# Substitutions in an antibody Fv against a bacterial cupin type-2 domain-containing protein

The target is a bacterial cupin type-2 domain-containing protein.

Target sequence: MIKHLGELRKDTIFGFRGGKGEMQMTHFLEVEKDEFNGKGRLFAKNVLKPGTSIGLHEHVGDSETYVILSGEGLVNDNGNQKLVKPGDVIITRNGEKHSIENTGTFDLEILALILFD

Starting Fv, with VH and VL each numbered sequentially: VH: EVQLVQSGAEVKKPGSSVKVSCKASGGIFRGYDFSWVRQAPGQGLEWMGVIYLRLGTTNYAQKFQGRVTITADESTSTAYMELSSLRSEDTAVYYCARGSFYVTAELLLAYWGQGTLVTVSS VL: NFMLTQPHSVSESPGKTVTISCTRSSGSFYGNPVQWYQQRPGSAPTTVIYDNYRRPSGVPDRFSGSIDSSSNSASLTISGLKTEDEADYYCQSYDDSDRLYVFGGGTKLTVL

Here is the predicted structure of the unmutated complex.
Amino acid sequence: MIKHLGELRKDTIFGFRGGKGEMQMTHFLEVEKDEFNGKGRLFAKNVLKPGTSIGLHEHVGDSETYVILSGEGLVNDNGNQKLVKPGDVIITRNGEKHSIENTGTFDLEILALILFD
Amino acid sequence: EVQLVQSGAEVKKPGSSVKVSCKASGGIFRGYDFSWVRQAPGQGLEWMGVIYLRLGTTNYAQKFQGRVTITADESTSTAYMELSSLRSEDTAVYYCARGSFYVTAELLLAYWGQGTLVTVSS
Amino acid sequence: NFMLTQPHSVSESPGKTVTISCTRSSGSFYGNPVQWYQQRPGSAPTTVIYDNYRRPSGVPDRFSGSIDSSSNSASLTISGLKTEDEADYYCQSYDDSDRLYVFGGGTKLTVL
Repeated sequence: MIKHLGELRKDTIFGFRGGKGEMQMTHFLEVEKDEFNGKGRLFAKNVLKPGTSIGLHEHVGDSETYVILSGEGLVNDNGNQKLVKPGDVIITRNGEKHSIENTGTFDLEILALILFD
Repeated sequence: EVQLVQSGAEVKKPGSSVKVSCKASGGIFRGYDFSWVRQAPGQGLEWMGVIYLRLGTTNYAQKFQGRVTITADESTSTAYMELSSLRSEDTAVYYCARGSFYVTAELLLAYWGQGTLVTVSS
Repeated sequence: NFMLTQPHSVSESPGKTVTISCTRSSGSFYGNPVQWYQQRPGSAPTTVIYDNYRRPSGVPDRFSGSIDSSSNSASLTISGLKTEDEADYYCQSYDDSDRLYVFGGGTKLTVL
């Protein structure tokens, strides 16, 4: 199966996880269509405008990986504040919390993957 | 579209048990969370517990701990709630509700069954 | 463990605006967003607001949700009230410490 860019589900999400501003989420796989075969629930590209954030949240029974595609941001990695740049990978596991904010002047693009334990 | 269809109304005597079924259709059953919520006549919604199918675990409100058992059968796409040691105060409509895996709706009870009236009387 | 407290009843005239409050006794709505359900007599609850302020498809934009951190409360606001809005309204949140779902006591909305 091949999905073309124009066929991908796109959502505009304001205040994701209690964060600031709005972001665009483009879904590569849709959990409602059983496209994860029961092994995950998110595989998407998130685009955050400057000042936009994904609020601090905990993962329970799953893990989330961010891959920074472009831009720069500030991550709270389980209480640890870190600056991130393109190519960086952030992994949050069961029982851990994370957030990310676009602290730069360009769009922050993140690949996000949530896998079940 | 997801539909949750519950078993029919029941009349029970004090001290007995009831087991209510909730069959899911038109959507995915596997891995989803199923909650049970009751509503006594003229009263509010009261969450009883959940089965986390993906985790293979249950969690119950303290009020019902020891009296409620929530189970599921994935082969028939059916969740169950059993409440034991029934009293007249357990007379209520019992609802099942399915959660969501969508990232902004994780804590939402997204789909509800039609409700099952359980009447406990002598 | 915490409680969600709602007013027992509210009433207002058609075309006006009503706000239903939901006060959390301990902890925070941060990371534990509020959901709002509408229930008409004899029917199962239906979602009108989730994740603090999001509307499901089909819910009119005259329904809105908000959080006030200073009072540790959530609010459901219904503008342009219609007679069909007469129903019971419940808030719901989550206790992440004990992994419990918690409902408010419910608010009966009367449209006079």

All structures described here, and every gain, loss or unchanged result, come from computation rather than measurement.

## 1. VH Arg54Tyr

The CDR-H2 substitution VH Arg54Tyr ranks far lower than the starting design, which remains the running best. The arginine hydrogen-bonds to the backbone of target Gly61 and rests against that residue and target Phe116. The candidate cannot be placed reliably on the target, so its contacts are unknown. A rigid ring may be unable to reproduce arginine's reach and hydrogen-bond geometry.

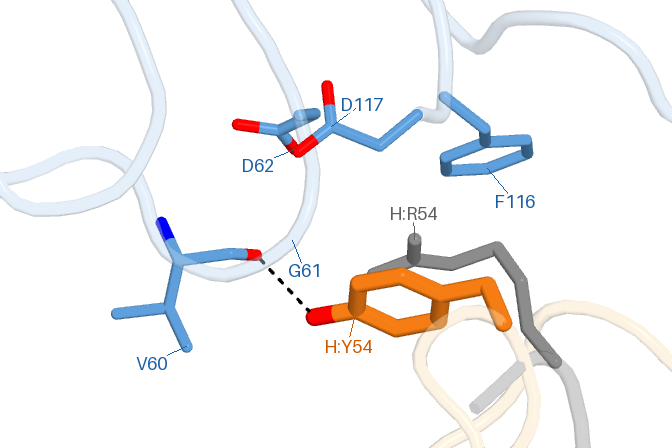
VH Arg54Tyr, with the old side chain in gray, the new one in orange, and target Val60, Gly61, Asp62, Phe116 and Asp117 in blue. Here and below, any dashes link polar atoms that lie close in one sampled model; the description keeps to bonds found in a majority of the models.

## 2. VH Ile28Asn

With VH Ile28Asn in CDR-H1, the candidate ranks about level with the running best and is not kept. Isoleucine lies against target Asp34, whereas asparagine hydrogen-bonds to it. Elsewhere, VH Tyr102 gains contact with target Glu32 and VH Thr104 loses contact with target Phe16. The polar pairing brings no net benefit, perhaps because water already satisfies the aspartate.

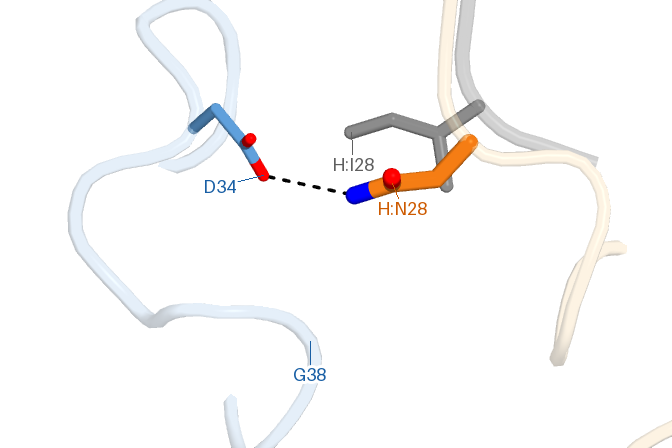
VH Ile28Asn near target Asp34 and Gly38, with the old binder laid onto the new pose.

## 3. VH Arg54Ile

VH Arg54Ile comes out far behind in the prediction and is discarded. No dependable model of the complex emerges. Isoleucine is short, branched and unable to donate a side-chain hydrogen bond to target Gly61, which suggests that hydrophobic character alone cannot replace the arginine.

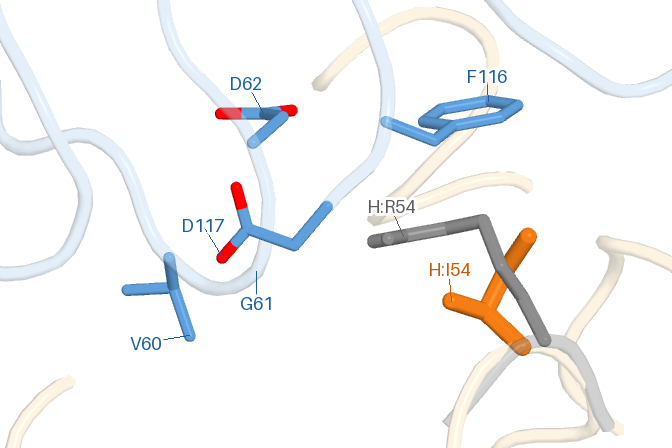
VH Arg54Ile laid onto the earlier design's pose, near target Gly61, Asp62 and Phe116.

## 4. VH Gly31Ile

The candidate carrying VH Gly31Ile in CDR-H1 ranks higher and becomes the running best. Glycine makes no persistent contact, while isoleucine reaches target Gly38 and Phe116, probably covering nonpolar surface that was left open. Its neighbours also engage: VH Ile28 meets target Asn37, and VH Tyr32 hydrogen-bonds to target Glu32. These gains apparently outweigh losses that include hydrogen bonds from VL Tyr30 and Tyr53 to the target backbone.

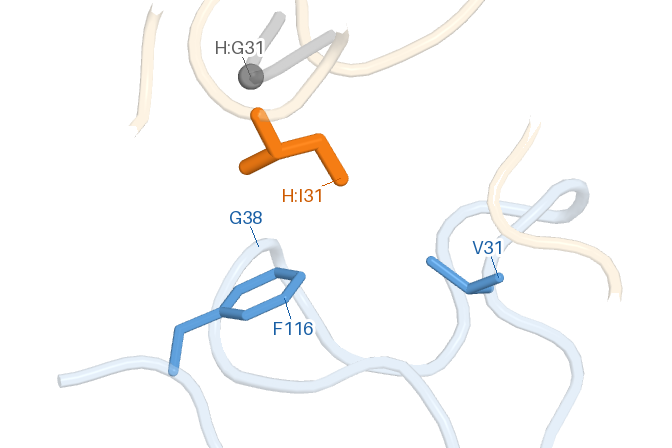
VH Gly31Ile with target Val31, Gly38 and Phe116.

## 5. VH Arg54Glu

VH Arg54Glu is expected to give a much weaker binder and is not carried forward. In the running best, the arginine forms a salt bridge with target Asp62 alongside its Gly61 and Phe116 contacts. The candidate's binding mode is uncertain, but glutamate would remove a hydrogen-bond donor and could repel the target aspartate.

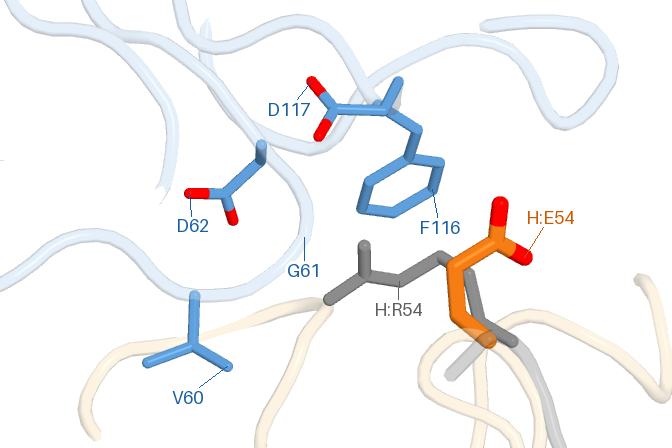
VH Arg54Glu laid onto the earlier design's pose, near target Gly61, Asp62 and Phe116.

## 6. VH Tyr102Asp

In CDR-H3, VH Tyr102Asp outperforms the running best in silico and is retained. Tyrosine hydrogen-bonds to target Arg9 and Asp11 and leans on Arg9, whereas aspartate forms a salt bridge with Arg9. VH Thr104 also gains a hydrogen bond to that arginine, although VH Tyr32 and Phe101 lose theirs to target Glu32. A compact, complementary charge seems to suit this site better than a large ring.

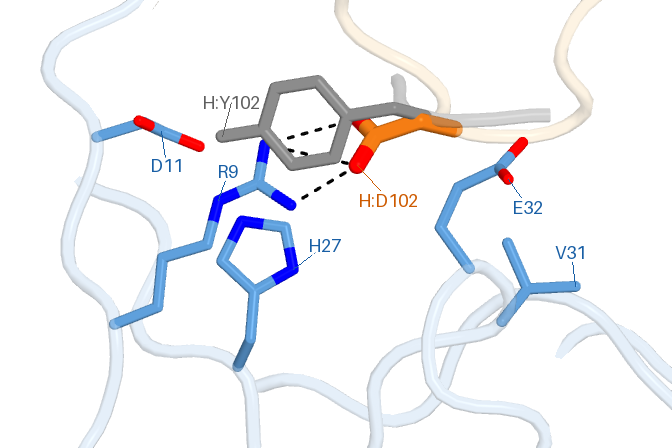
VH Tyr102Asp with target Arg9, Asp11, His27, Val31 and Glu32.

## 7. VL Arg54Glu

VL Arg54Glu, in CDR-L2, ranks worse, and the running best stands. The arginine forms a salt bridge with target Asp11 and a hydrogen bond to the backbone of target Thr12. Glutamate makes neither and only grazes the target strand from Thr12 to Phe14. The likely cost is these lost bonds and a negative charge near Asp11, though VH Ser100 also loses its hydrogen bond to target Glu32.

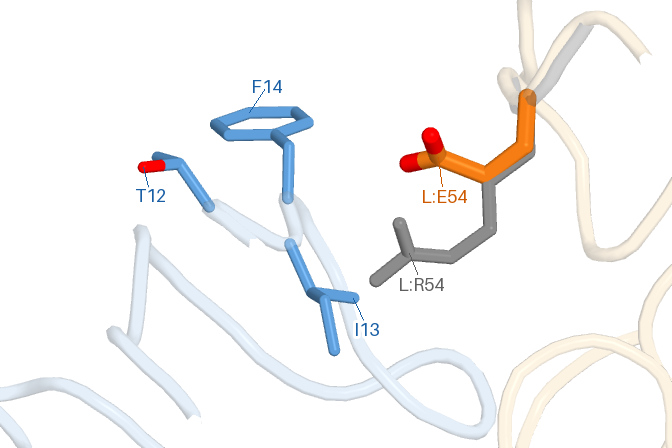
VL Arg54Glu near target Thr12, Ile13 and Phe14, with the old binder laid onto the new pose.

## 8. VH Phe101Leu

The CDR-H3 substitution VH Phe101Leu comes out ahead in the prediction, joining VH Gly31Ile/Tyr102Asp in the running best. Both side chains sit against target Val31, Arg41 and Phe116, but with leucine the backbone regains its hydrogen bond to target Glu32. The smaller side chain may let the loop settle more comfortably. That explanation is tentative, since other contacts disappear, including that of VH Thr104 with target Ile13.

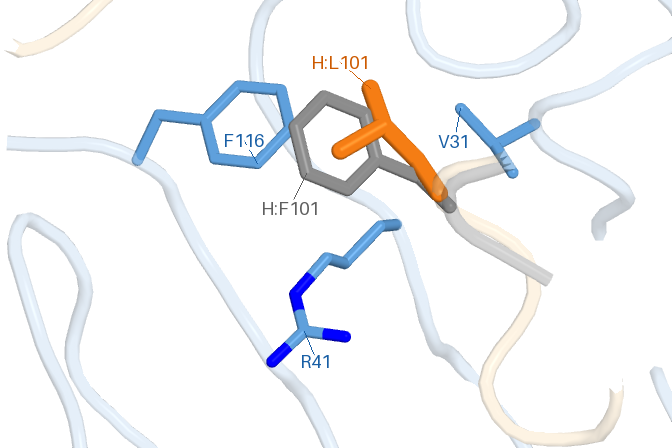
VH Phe101Leu with target Val31, Arg41 and Phe116.

## 9. VH Glu106Trp

The ranking hardly moves with VH Glu106Trp in CDR-H3, so glutamate stays. Its salt bridges with target Arg17 and Arg41 give way to tryptophan lying against Arg17. Nearby, the VH Val103 backbone gains a hydrogen bond to the same arginine, and VH Thr104 recovers contact with target Ile13. Together these may offset the lost charge pairs.

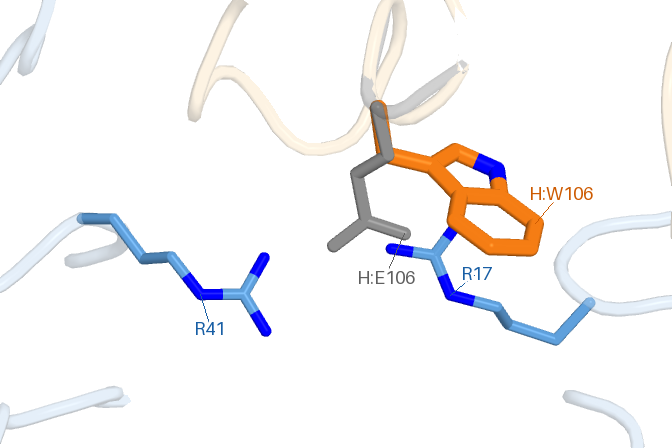
VH Glu106Trp with target Arg17 and Arg41.

## 10. VL Tyr53Asp

VL Tyr53Asp in CDR-L2 performs on a par with the running best in silico and is not adopted. Tyrosine rests on target Phe14 and hydrogen-bonds to its backbone, while aspartate makes no lasting contact. The tyrosine's interactions therefore appear to contribute little overall.

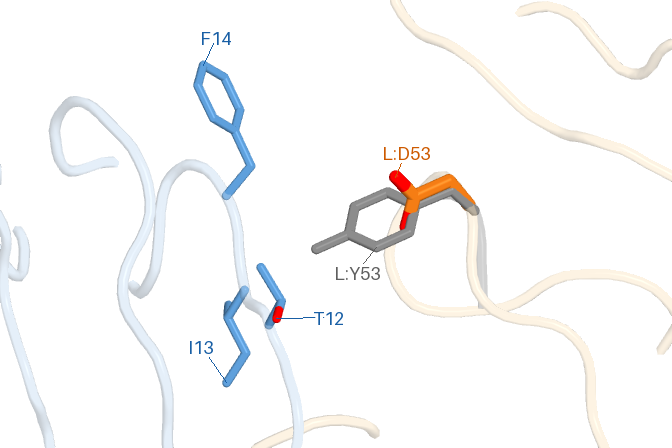
VL Tyr53Asp with target Thr12, Ile13 and Phe14.

## 11. VH Ile31Leu

A candidate with VH Ile31Leu is expected to bind about as well as the running best, which keeps isoleucine. Leucine covers the same target residues, Gly38 and Phe116. VH Arg54 gains a salt bridge with target Asp62, while some packing by VH Ile28, Tyr32 and Leu101 is lost. The site seems to accept either branching pattern in an aliphatic side chain of this size.

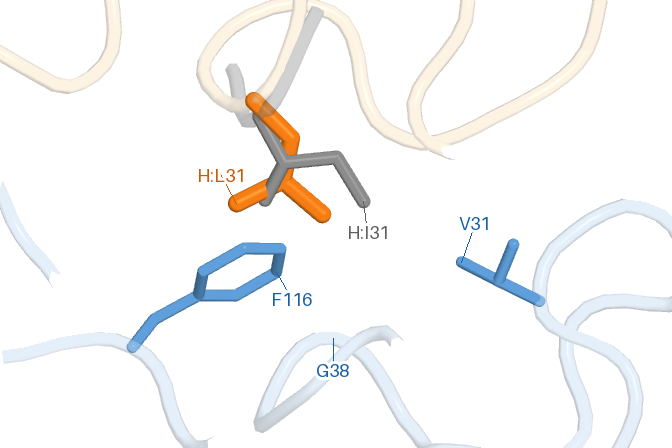
VH Ile31Leu with target Val31, Gly38 and Phe116.

## 12. VL Tyr30Phe

In CDR-L1, VL Tyr30Phe comes out roughly even and is not kept. Either ring lies against target Gly18, and the candidate adds a hydrogen bond between its own backbone and that of Gly18. The tyrosine hydroxyl appears dispensable, and the added bond gives no evident advantage.

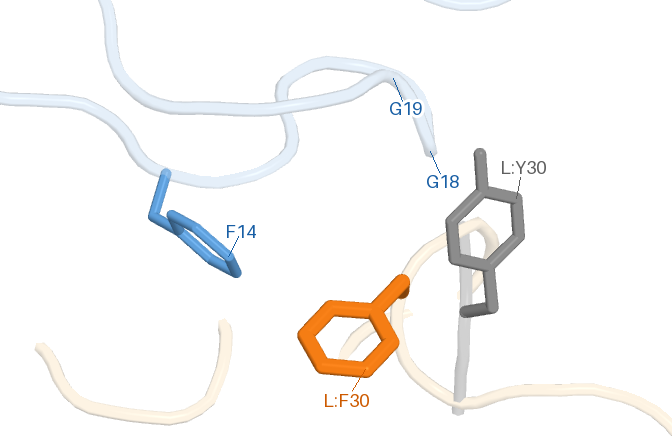
VL Tyr30Phe with target Phe14, Gly18 and Gly19.

## 13. VL Tyr53Leu

VL Tyr53Leu leaves the ranking essentially unchanged, and tyrosine remains. Leucine gives up both the hydrogen bond and the packing with target Phe14, while VH Thr104 picks up contact with target Ile13. With an acidic and a nonpolar replacement both tolerated, this position seems to carry little of the predicted binding.

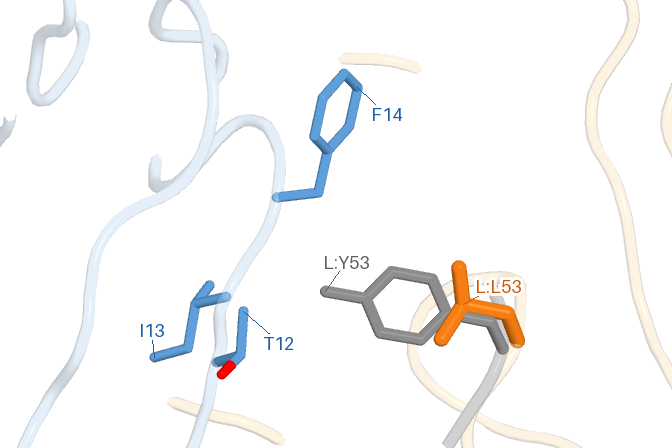
VL Tyr53Leu with target Thr12, Ile13 and Phe14.

## 14. VL Gly31Leu

The CDR-L1 substitution VL Gly31Leu ranks alongside the running best and is left out. Like glycine, leucine only brushes target Gly18, although VL Tyr30 gains contact with target Gly15 and a hydrogen bond to the backbone of target Gly19. The added bulk probably achieves little because it finds no surface to cover.

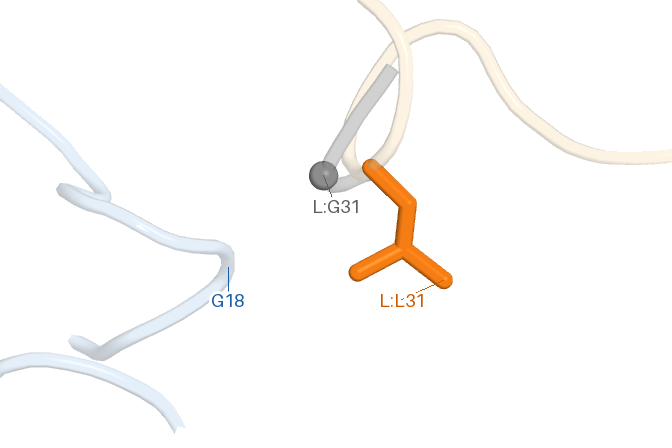
VL Gly31Leu with target Gly18.

## 15. VH Gly99Pro

VH Gly99Pro, near the start of CDR-H3, underperforms in silico and is rejected. Glycine has only marginal contact with target Glu32, and proline has no stable contact, so the effect is probably indirect. Proline restricts the backbone and may shift neighbouring loops. Consistent with this, VH Ile28, Tyr32 and Leu55 lose packing contacts, and VH Arg30 approaches the like-charged target Lys39. New contacts from VH Tyr52 and Arg54 to target Val60 evidently do not compensate.

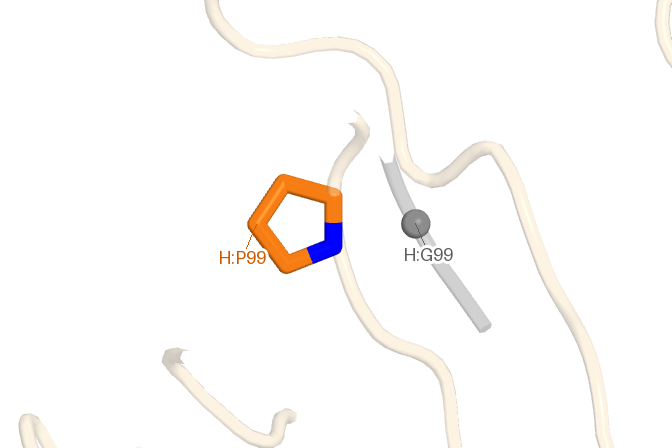
VH Gly99Pro, with no target residue close enough to be drawn.

## 16. VH Arg54His

With VH Arg54His, the candidate ranks lower, and arginine is retained. The hydrogen bond to target Gly61 and the packing against target Phe116 give way to glancing contacts with these residues and target Val60. Histidine can donate a hydrogen bond, but it is shorter and mostly uncharged, which plausibly makes it a poor substitute.

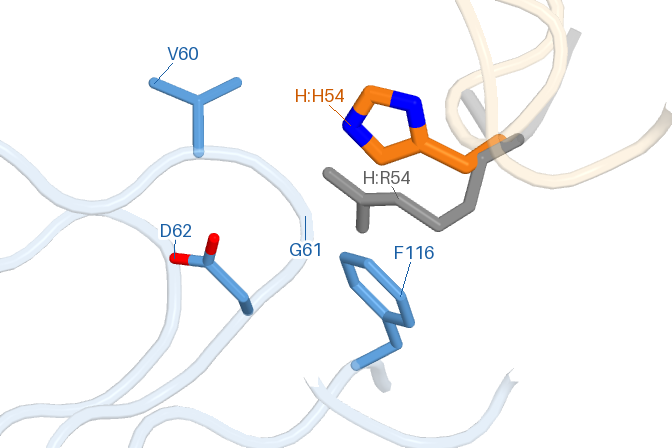
VH Arg54His with target Val60, Gly61, Asp62 and Phe116.

## The best design and what the predictions favor

The best design overall carries VH Gly31Ile/Phe101Leu/Tyr102Asp and ranks far higher than the start, with a confidently predicted interface.

Final sequence: VH: EVQLVQSGAEVKKPGSSVKVSCKASGGIFRIYDFSWVRQAPGQGLEWMGVIYLRLGTTNYAQKFQGRVTITADESTSTAYMELSSLRSEDTAVYYCARGSLDVTAELLLAYWGQGTLVTVSS VL: NFMLTQPHSVSESPGKTVTISCTRSSGSFYGNPVQWYQQRPGSAPTTVIYDNYRRPSGVPDRFSGSIDSSSNSASLTISGLKTEDEADYYCQSYDDSDRLYVFGGGTKLTVL

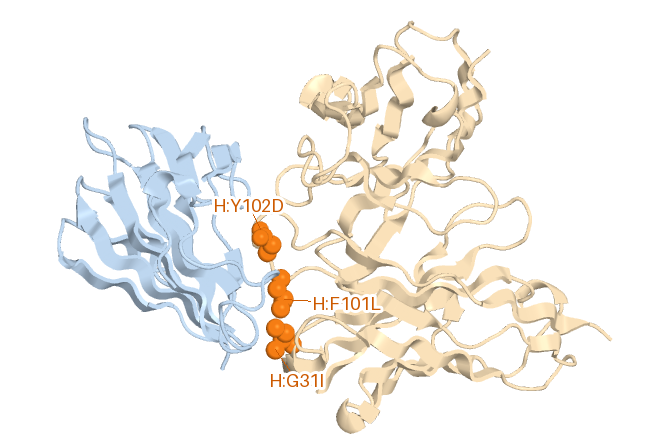
The whole final complex, with the target in pale blue, the binder in pale orange and the side chains that differ from the start as orange spheres.

The predictions favor aliphatic side chains around target Phe116: isoleucine or leucine at VH 31, and leucine over phenylalanine at VH 101. VH Val103 covers another nonpolar patch, formed by target Phe16, Met25 and Leu42, although no substitution tests it.

They also favor particular charged residues. Aspartate at VH 102 pairs with target Arg9, arginine at VL 54 pairs with target Asp11, and arginine at VH 54 reaches the backbone of target Gly61. Target Glu32 is held by VH Arg98 and Ser100, both untested, and by the VH Leu101 backbone.

VH 28 and 106 and VL 30, 31 and 53 tolerate the replacements tried, so a modelled contact is not necessarily an important one. The changes to avoid, by these predictions, are replacing VH Arg54, reversing the charge at VL 54, and putting proline in place of VH Gly99.